# Fitting a Minibinder to a DUF7079 Protein

A binder for this site has to cover exposed hydrophobic side chains while accommodating the charged residues and loop backbone around them. Displacing water from a nonpolar patch is favorable, but burying a polar group without a partner is costly. The target is a DUF7079 domain-containing protein from Pseudomonadota, and the binder is a helical protein of 64 residues. All structures and outcomes described here come from computation rather than measurement.

Target sequence: MRSVDTNRLKIWQALSSLFLDTEIDPLTYDAIARAIRESGYSQEEVQRILWNEVFPVLQANLKCVAGEWAGWSDAWLVENLRVVDEPQSRHPRGLVAREIGKCWQNIIRALGKTDTVAGQ

Starting binder: QIDIERDIFNKEFRELMRFIQSVLDEADDDDPDADNVIRNARKALSIIKEKYPRDFALFKALRR

Backbone model:
């Protein structure tokens, strides 16, 4: 069985929810933000994971009406995604990339909300 | 009767799903006027899954 860092797998799971064939519940961005904070990865590292590791494999799901809508198993993600520990050389282009970029901005906003709550 | 109406609905449901797929397939990645295509498709699919969950499940099971 292929081995992957537990925190990276949790990030893969959290980010995979952006690629489901269903409307994103606003609470989803809060859940992803929590997963990021718990992971120990910086925001920049998670952004690289999104664009280098998750997007290339899962983007096609958003262009398929019969695509996955309930989620991918941990085993499936381990089998189908690959770790890419390199700087992102450029932002992917296209309709899916632009939509995922908007989703990423919502995650950034959610990360800012938790900083406020933590400072109460 | 009921079997005929069900057959008409099944055909129309498949035609709707094929239409949404064609919109996704034909959208120009570089056209800024197409920016909402992914989001609108996700919203439509969410409504379809909520209103017609059995029909959607059958459609997904029978796809090629």
């Amino acid at each position: 069985m292929r081995s992957v860092d537990t925190n990276r797998l949790k990030i893969w799971q959290a980010l995979s929810s952006l690629f489901l064939d269903t409307e994103i519940d606003p609470l989803t961005y809060d859940a992803i933000a929590r997963a990021i904070r718990e992971s120990g990865y910086s925001q920049e590292e998670v952004q690289r994971i999104l664009w280098n590791e998750v997007f290339p494999v899962l983007q096609a799901n958003l262009k398929c009406v019969a695509g996955e809508w309930a989620g991918w198993s941990d085993a499936w993600l381990v089998e189908n995604l690959r770790v890419v520990d390199e700087p992102q050389s450029r932002h992917p282009r296209g309709l899916v990339a632009r939509e995922i970029g908007k989703c990423w901005q919502n995650i950034i906003r959610a990360l800012g909300k938790t900083d406020t709550v933590a400072g109460q | 009767q009921i079997d005929i109406e069900r057959d008409i609905f099944n055909k129309e449901f498949r035609e709707l799903m094929r239409f949404i797929q064609s919109v996704l397939d034909e959208a120009d990645d570089d056209d800024p006027d197409a920016d909402n295509v992914i989001r609108n498709a996700r919203k439509a699919l969410s409504i379809i899954k909520e209103k017609y969950p059995r029909d959607f499940a059958l459609f997904k099971a029978l796809r090629r």

Each mutant is built from and compared with the working design, the best sequence found up to that point.

## 1. I to R at position 38

Where I to R is made at position 38, predicted affinity falls steeply. The binder's I38, in helix 2, nestles against target L62, L95, V96 and E99. With arginine, no reliable bound structure emerges, probably because a long, charged side chain suits this largely nonpolar patch poorly. Isoleucine stays.

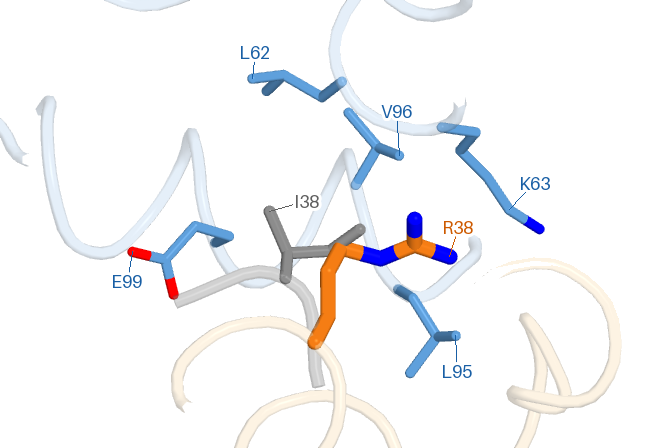
I to R at position 38, overlaid on the earlier pose, with the old side chain gray, the new one orange, and target L62, K63, L95, V96 and E99 blue. The close-ups each come from a single predicted structure, whose polar contacts are dashed; a bond that most other predictions lack is treated as absent in the text.

## 2. Q to S at position 1 and R to N at position 63

In the mutant with Q to S at position 1 and R to N at position 63, the binder's modelled hold is stronger. Neither residue at position 1 engages the target consistently. In helix 3, binder R63 rests on target A66, which asparagine only grazes. Elsewhere, binder R39 gains contact with target E99, and binder K60 with target W69. Neither substitution can be credited separately, and both enter the working design.

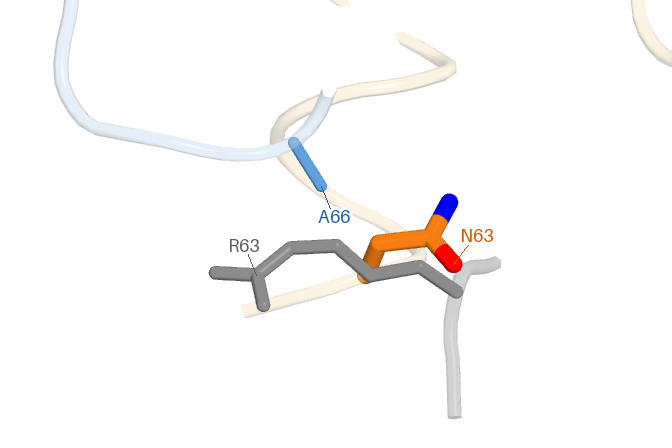
R to N at position 63, beside target A66.

## 3. A to P at position 27 and F to W at position 59

As a result of A to P at position 27 and F to W at position 59, predicted affinity is lost. Tryptophan keeps phenylalanine's contacts with target V65 and A66, while proline gives up alanine's faint contact with target L95. Nearby, binder D28 settles against target G94 and L95, and binder D29 loses its hydrogen bond to the L95 backbone. Proline may reshape this loop, but either substitution could be responsible. Neither is kept.

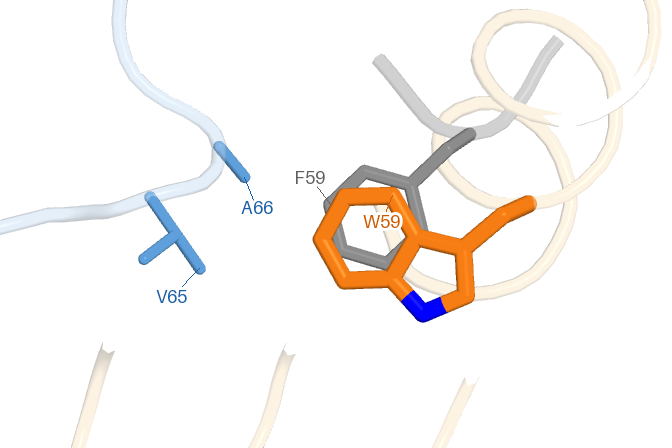
F to W at position 59, with target V65 and A66.

## 4. D to E at position 29

After D to E at position 29, computed binding is essentially unchanged. Both acids in this binder loop form a salt bridge with target K63, lie against G94, and hydrogen-bond with L95 and R98. The longer glutamate also packs against target L95, to no evident benefit. Aspartate remains.

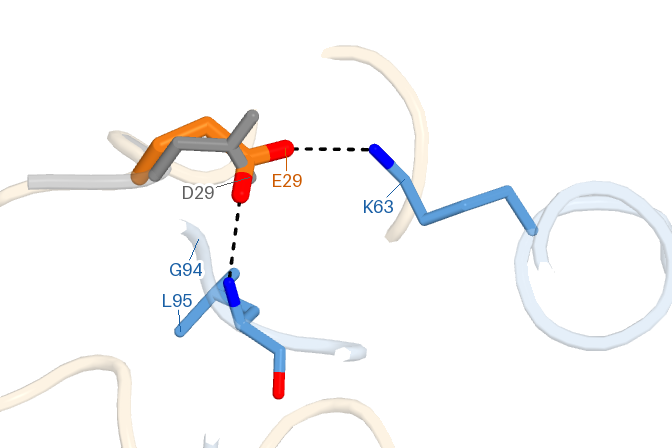
D to E at position 29, with target K63, G94 and L95.

## 5. R to S at position 39

The mutant with R to S at position 39 shows enhanced binding in the model. Binder R39, in helix 2, forms a salt bridge with target E99 but also lies near the positive K102. Serine only brushes E99. Relief of the repulsion plausibly outweighs the lost ion pair, and serine joins the working design.

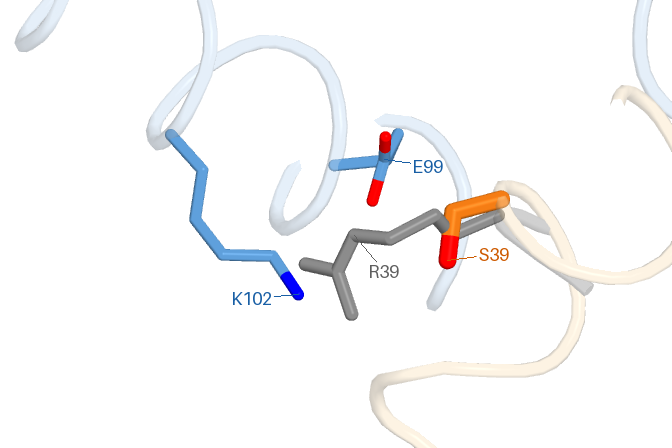
R to S at position 39, with target E99 and K102.

## 6. D to T at position 31

With D to T at position 31, predicted binding goes down sharply. Binder D31 hydrogen-bonds to target R98 through its backbone, and the mutant has no dependable docking arrangement. Threonine has the same backbone groups, so that contact alone does not explain the result. Aspartate may help shape the loop, and it is retained.

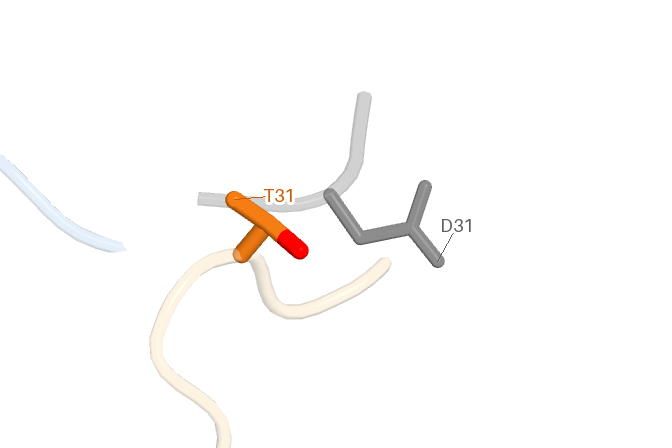
D to T at position 31, overlaid on the earlier pose, with no target residue near enough to show.

## 7. Q to W at position 21

Where Q to W is made at position 21, expected affinity plunges. The binder's Q21, in helix 1, hydrogen-bonds to the backbone of target K63 and V65 and leans on V65. Tryptophan yields no convincing complex, probably because its ring cannot reproduce the amide's hydrogen bonding. Glutamine stays.

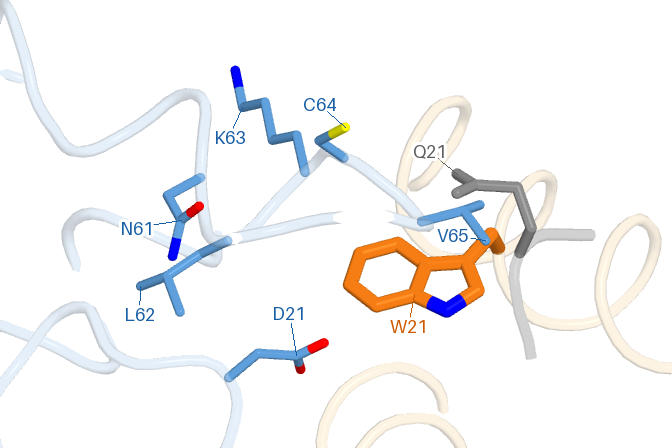
Q to W at position 21, with target D21 and N61 through V65.

## 8. F to S at position 59

In the mutant with F to S at position 59, the predicted hold is weaker. Binder F59, in helix 3, covers target V65 and A66, whereas serine makes no lasting contact. Binder N63 also loses its packing against A66. A small polar group presumably leaves this nonpolar surface exposed, and phenylalanine is kept.

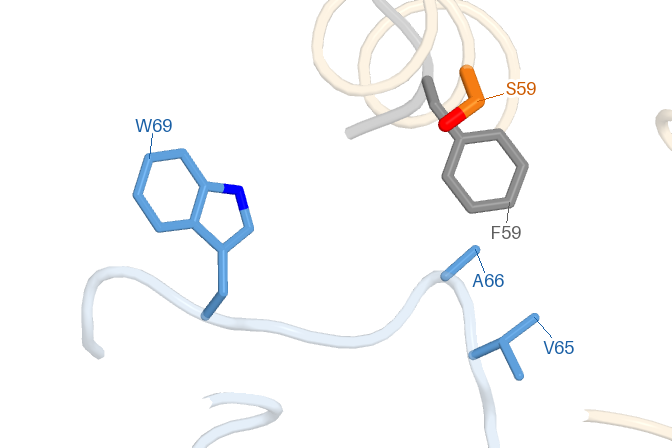
F to S at position 59, with target V65, A66 and W69.

## 9. Q to L at position 21

As a result of Q to L at position 21, much of the predicted affinity is lost, and the binder has no well-defined placement. Leucine is close to glutamine in size, but its side chain cannot hydrogen-bond to the backbone of target K63 and V65. Together with the tryptophan mutant, this suggests that the amide itself matters. The working design is unchanged.

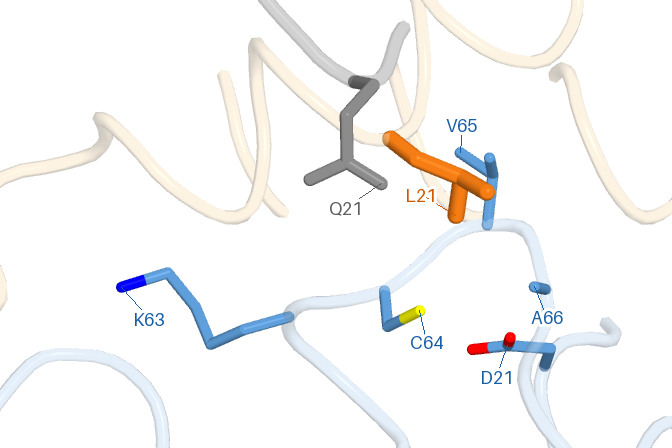
Q to L at position 21, overlaid on the earlier pose, with target D21 and K63 through A66.

## 10. F to I at position 59

After F to I at position 59, modelled binding is about the same. Isoleucine keeps the contact with target A66 and trades target V65 for W69, while binder N63 slips off A66. Set beside the serine result, this implies that hydrophobic bulk matters more here than an aromatic ring. Phenylalanine remains.

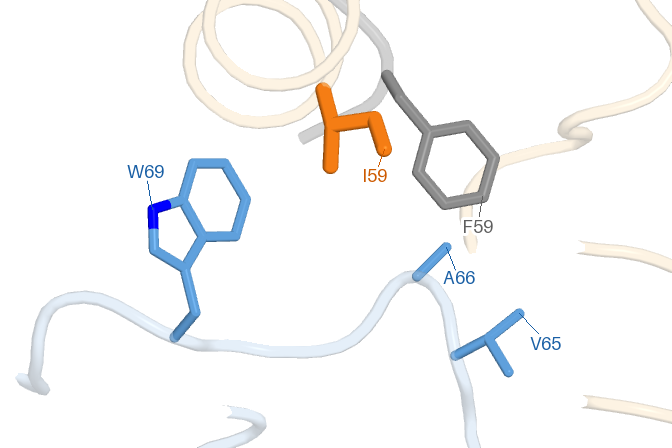
F to I at position 59, with target V65, A66 and W69.

## 11. A to G at position 34

The mutant with A to G at position 34 shows diminished binding in the prediction. Both residues only skim target L95, and binder N63 loses its packing on target A66. These contacts explain little, though glycine may loosen the binder's backbone just before helix 2. Alanine is retained.

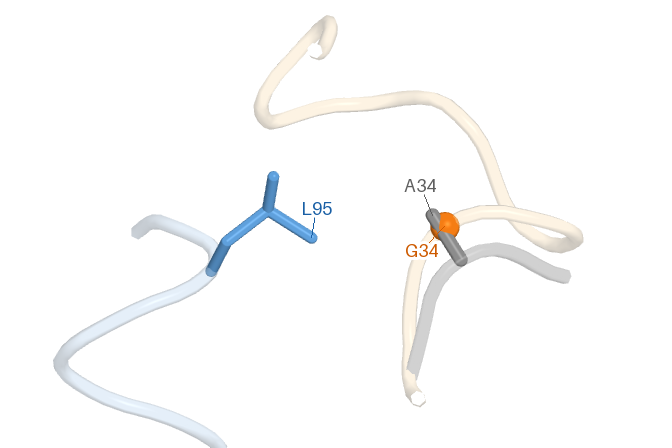
A to G at position 34, near target L95.

## 12. I to E at position 8 and D to F at position 28

With I to E at position 8 and D to F at position 28, computed binding goes far down, leaving no trustworthy complex. Both positions lie in binder loops, where I8 has no regular target partner and D28 merely grazes target L95. Such sparse contacts cannot show which substitution does the damage. The pair is dropped.

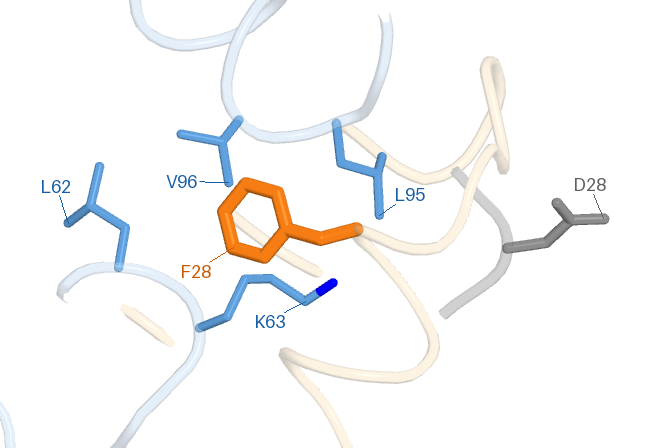
D to F at position 28, overlaid on the earlier pose, with target L62, K63, L95 and V96.

## 13. L to F at position 24

Where L to F is made at position 24, predicted affinity drops markedly. Binder L24, in helix 1, rests on target K63. Phenylalanine also reaches C64 and V65, but the binder shifts position. Although binder R42 gains a salt bridge with target E99, binder D29 loses its hydrogen bonds to target L95 and R98, and binder I38 leaves target L62. The larger ring seems to pry the binder from its seat, so leucine stays.

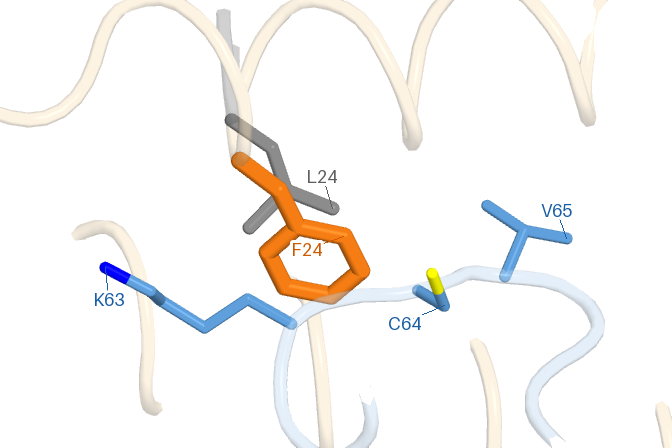
L to F at position 24, with the earlier binder overlaid on the new pose, beside target K63, C64 and V65.

## 14. D to F at position 28

In the mutant with D to F at position 28 alone, the expected hold is stronger. Aspartate's slight contact with target L95 disappears, and phenylalanine finds no stable partner. Binder D35 gains a salt bridge with target K102, while binder D29 loses its own with target K63. The benefit may be indirect, through rearrangement of this acidic loop. Phenylalanine joins the working design, and the loss in mutant 12 now points to glutamate at position 8, alone or in combination.

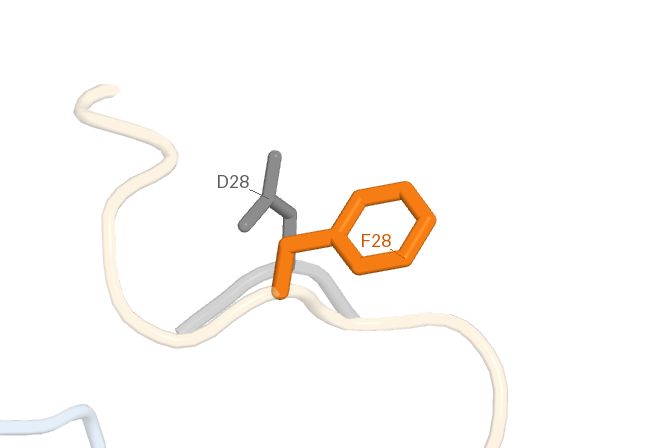
D to F at position 28, with no target residue close enough to draw.

## 15. E to R at position 26

As a result of E to R at position 26, a great deal of modelled affinity is lost. Neither residue at this helix 1 position engages the target consistently, yet the binder moves. Its F28 meets target K63 and V96, while its I2, L24 and D29 part from target C64, K63 and G94, respectively. The charge reversal may disturb the binder's own structure, but the contacts do not establish a cause. Glutamate is kept.

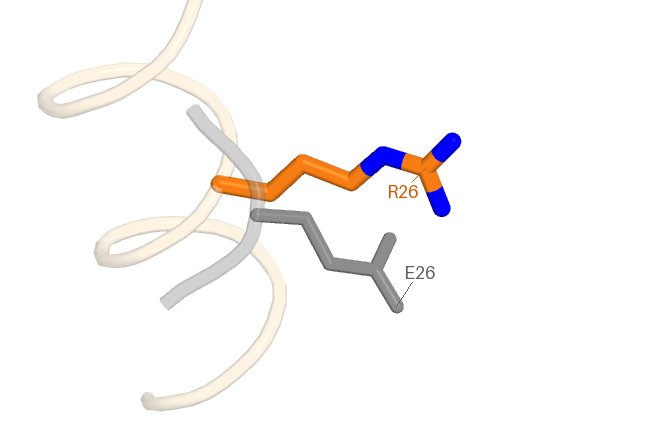
E to R at position 26, with the earlier binder overlaid on the new pose and no target residue within drawing range.

## 16. K to S at position 60

After K to S at position 60, predicted binding is reduced. Binder K60, in helix 3, lies along target A66 and W69, forms a salt bridge with target D21, and hydrogen-bonds to the backbone of V65 and G67. Serine offers just a hydrogen bond to W69. Lysine's reach and charge both appear useful, and it remains.

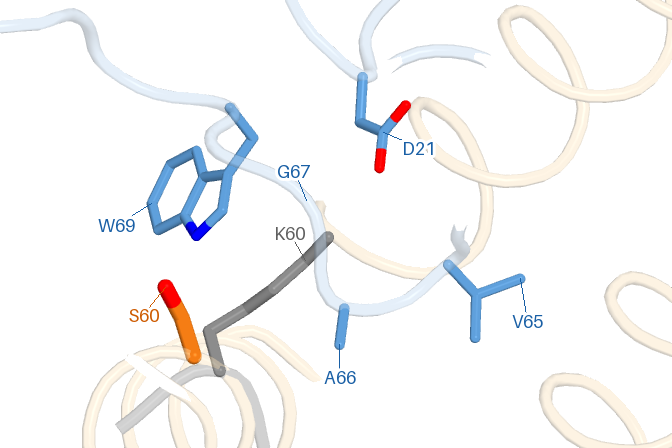
K to S at position 60, with target D21, V65, A66, G67 and W69.

## 17. I to P at position 38 and K to R at position 43

The mutant with I to P at position 38 and K to R at position 43 shows greatly diminished binding in the model, with no credible bound arrangement. In the working design, I38 sits in the patch around target L62, L95 and V96, and K43 rests against target E23. Proline removes hydrophobic bulk and can disrupt helix 2, making it the likelier cause, although the arginine is not tested alone. Neither is adopted.

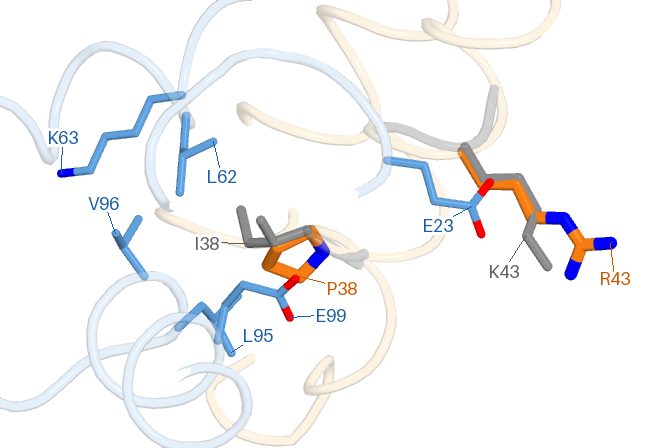
I to P at position 38 and K to R at position 43, with target E23, L62, K63, L95, V96 and E99.

## The resulting design

The best design is mutant 14, which carries Q to S at position 1, D to F at position 28, R to S at position 39 and R to N at position 63. Its interface is modelled with confidence, and its predicted binding is far better than that of the starting sequence.

Final binder: SIDIERDIFNKEFRELMRFIQSVLDEAFDDDPDADNVISNARKALSIIKEKYPRDFALFKALNR

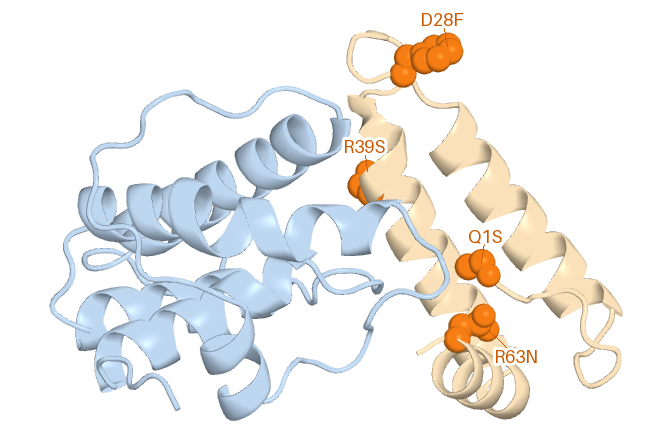
The final complex, with the target pale blue, the binder pale orange, and side chains that differ from the start as orange spheres.

## What this target asks of a binder

The predictions favor isoleucine at binder position 38, against target L62, L95 and V96, and a sizeable hydrophobe such as phenylalanine or isoleucine at position 59, beside target A66. They also favor polar groups matched to the target's loops: glutamine at position 21 for the backbone of K63 and V65, and lysine at position 60 for target D21 and the nearby backbone. Either acid serves at position 29. Binder R42 hydrogen-bonds to the backbone of target L18, L20 and T22 in both the starting and final models, though its importance is untested.

Near target K102, the models prefer serine to arginine at binder position 39. They disfavor arginine at position 38, hydrophobic replacements for binder Q21, an aromatic ring at position 24, and serine at position 59 or 60. Residues with little direct contact also count: the predictions favor phenylalanine at position 28 and keeping the binder's E26, D31 and A34.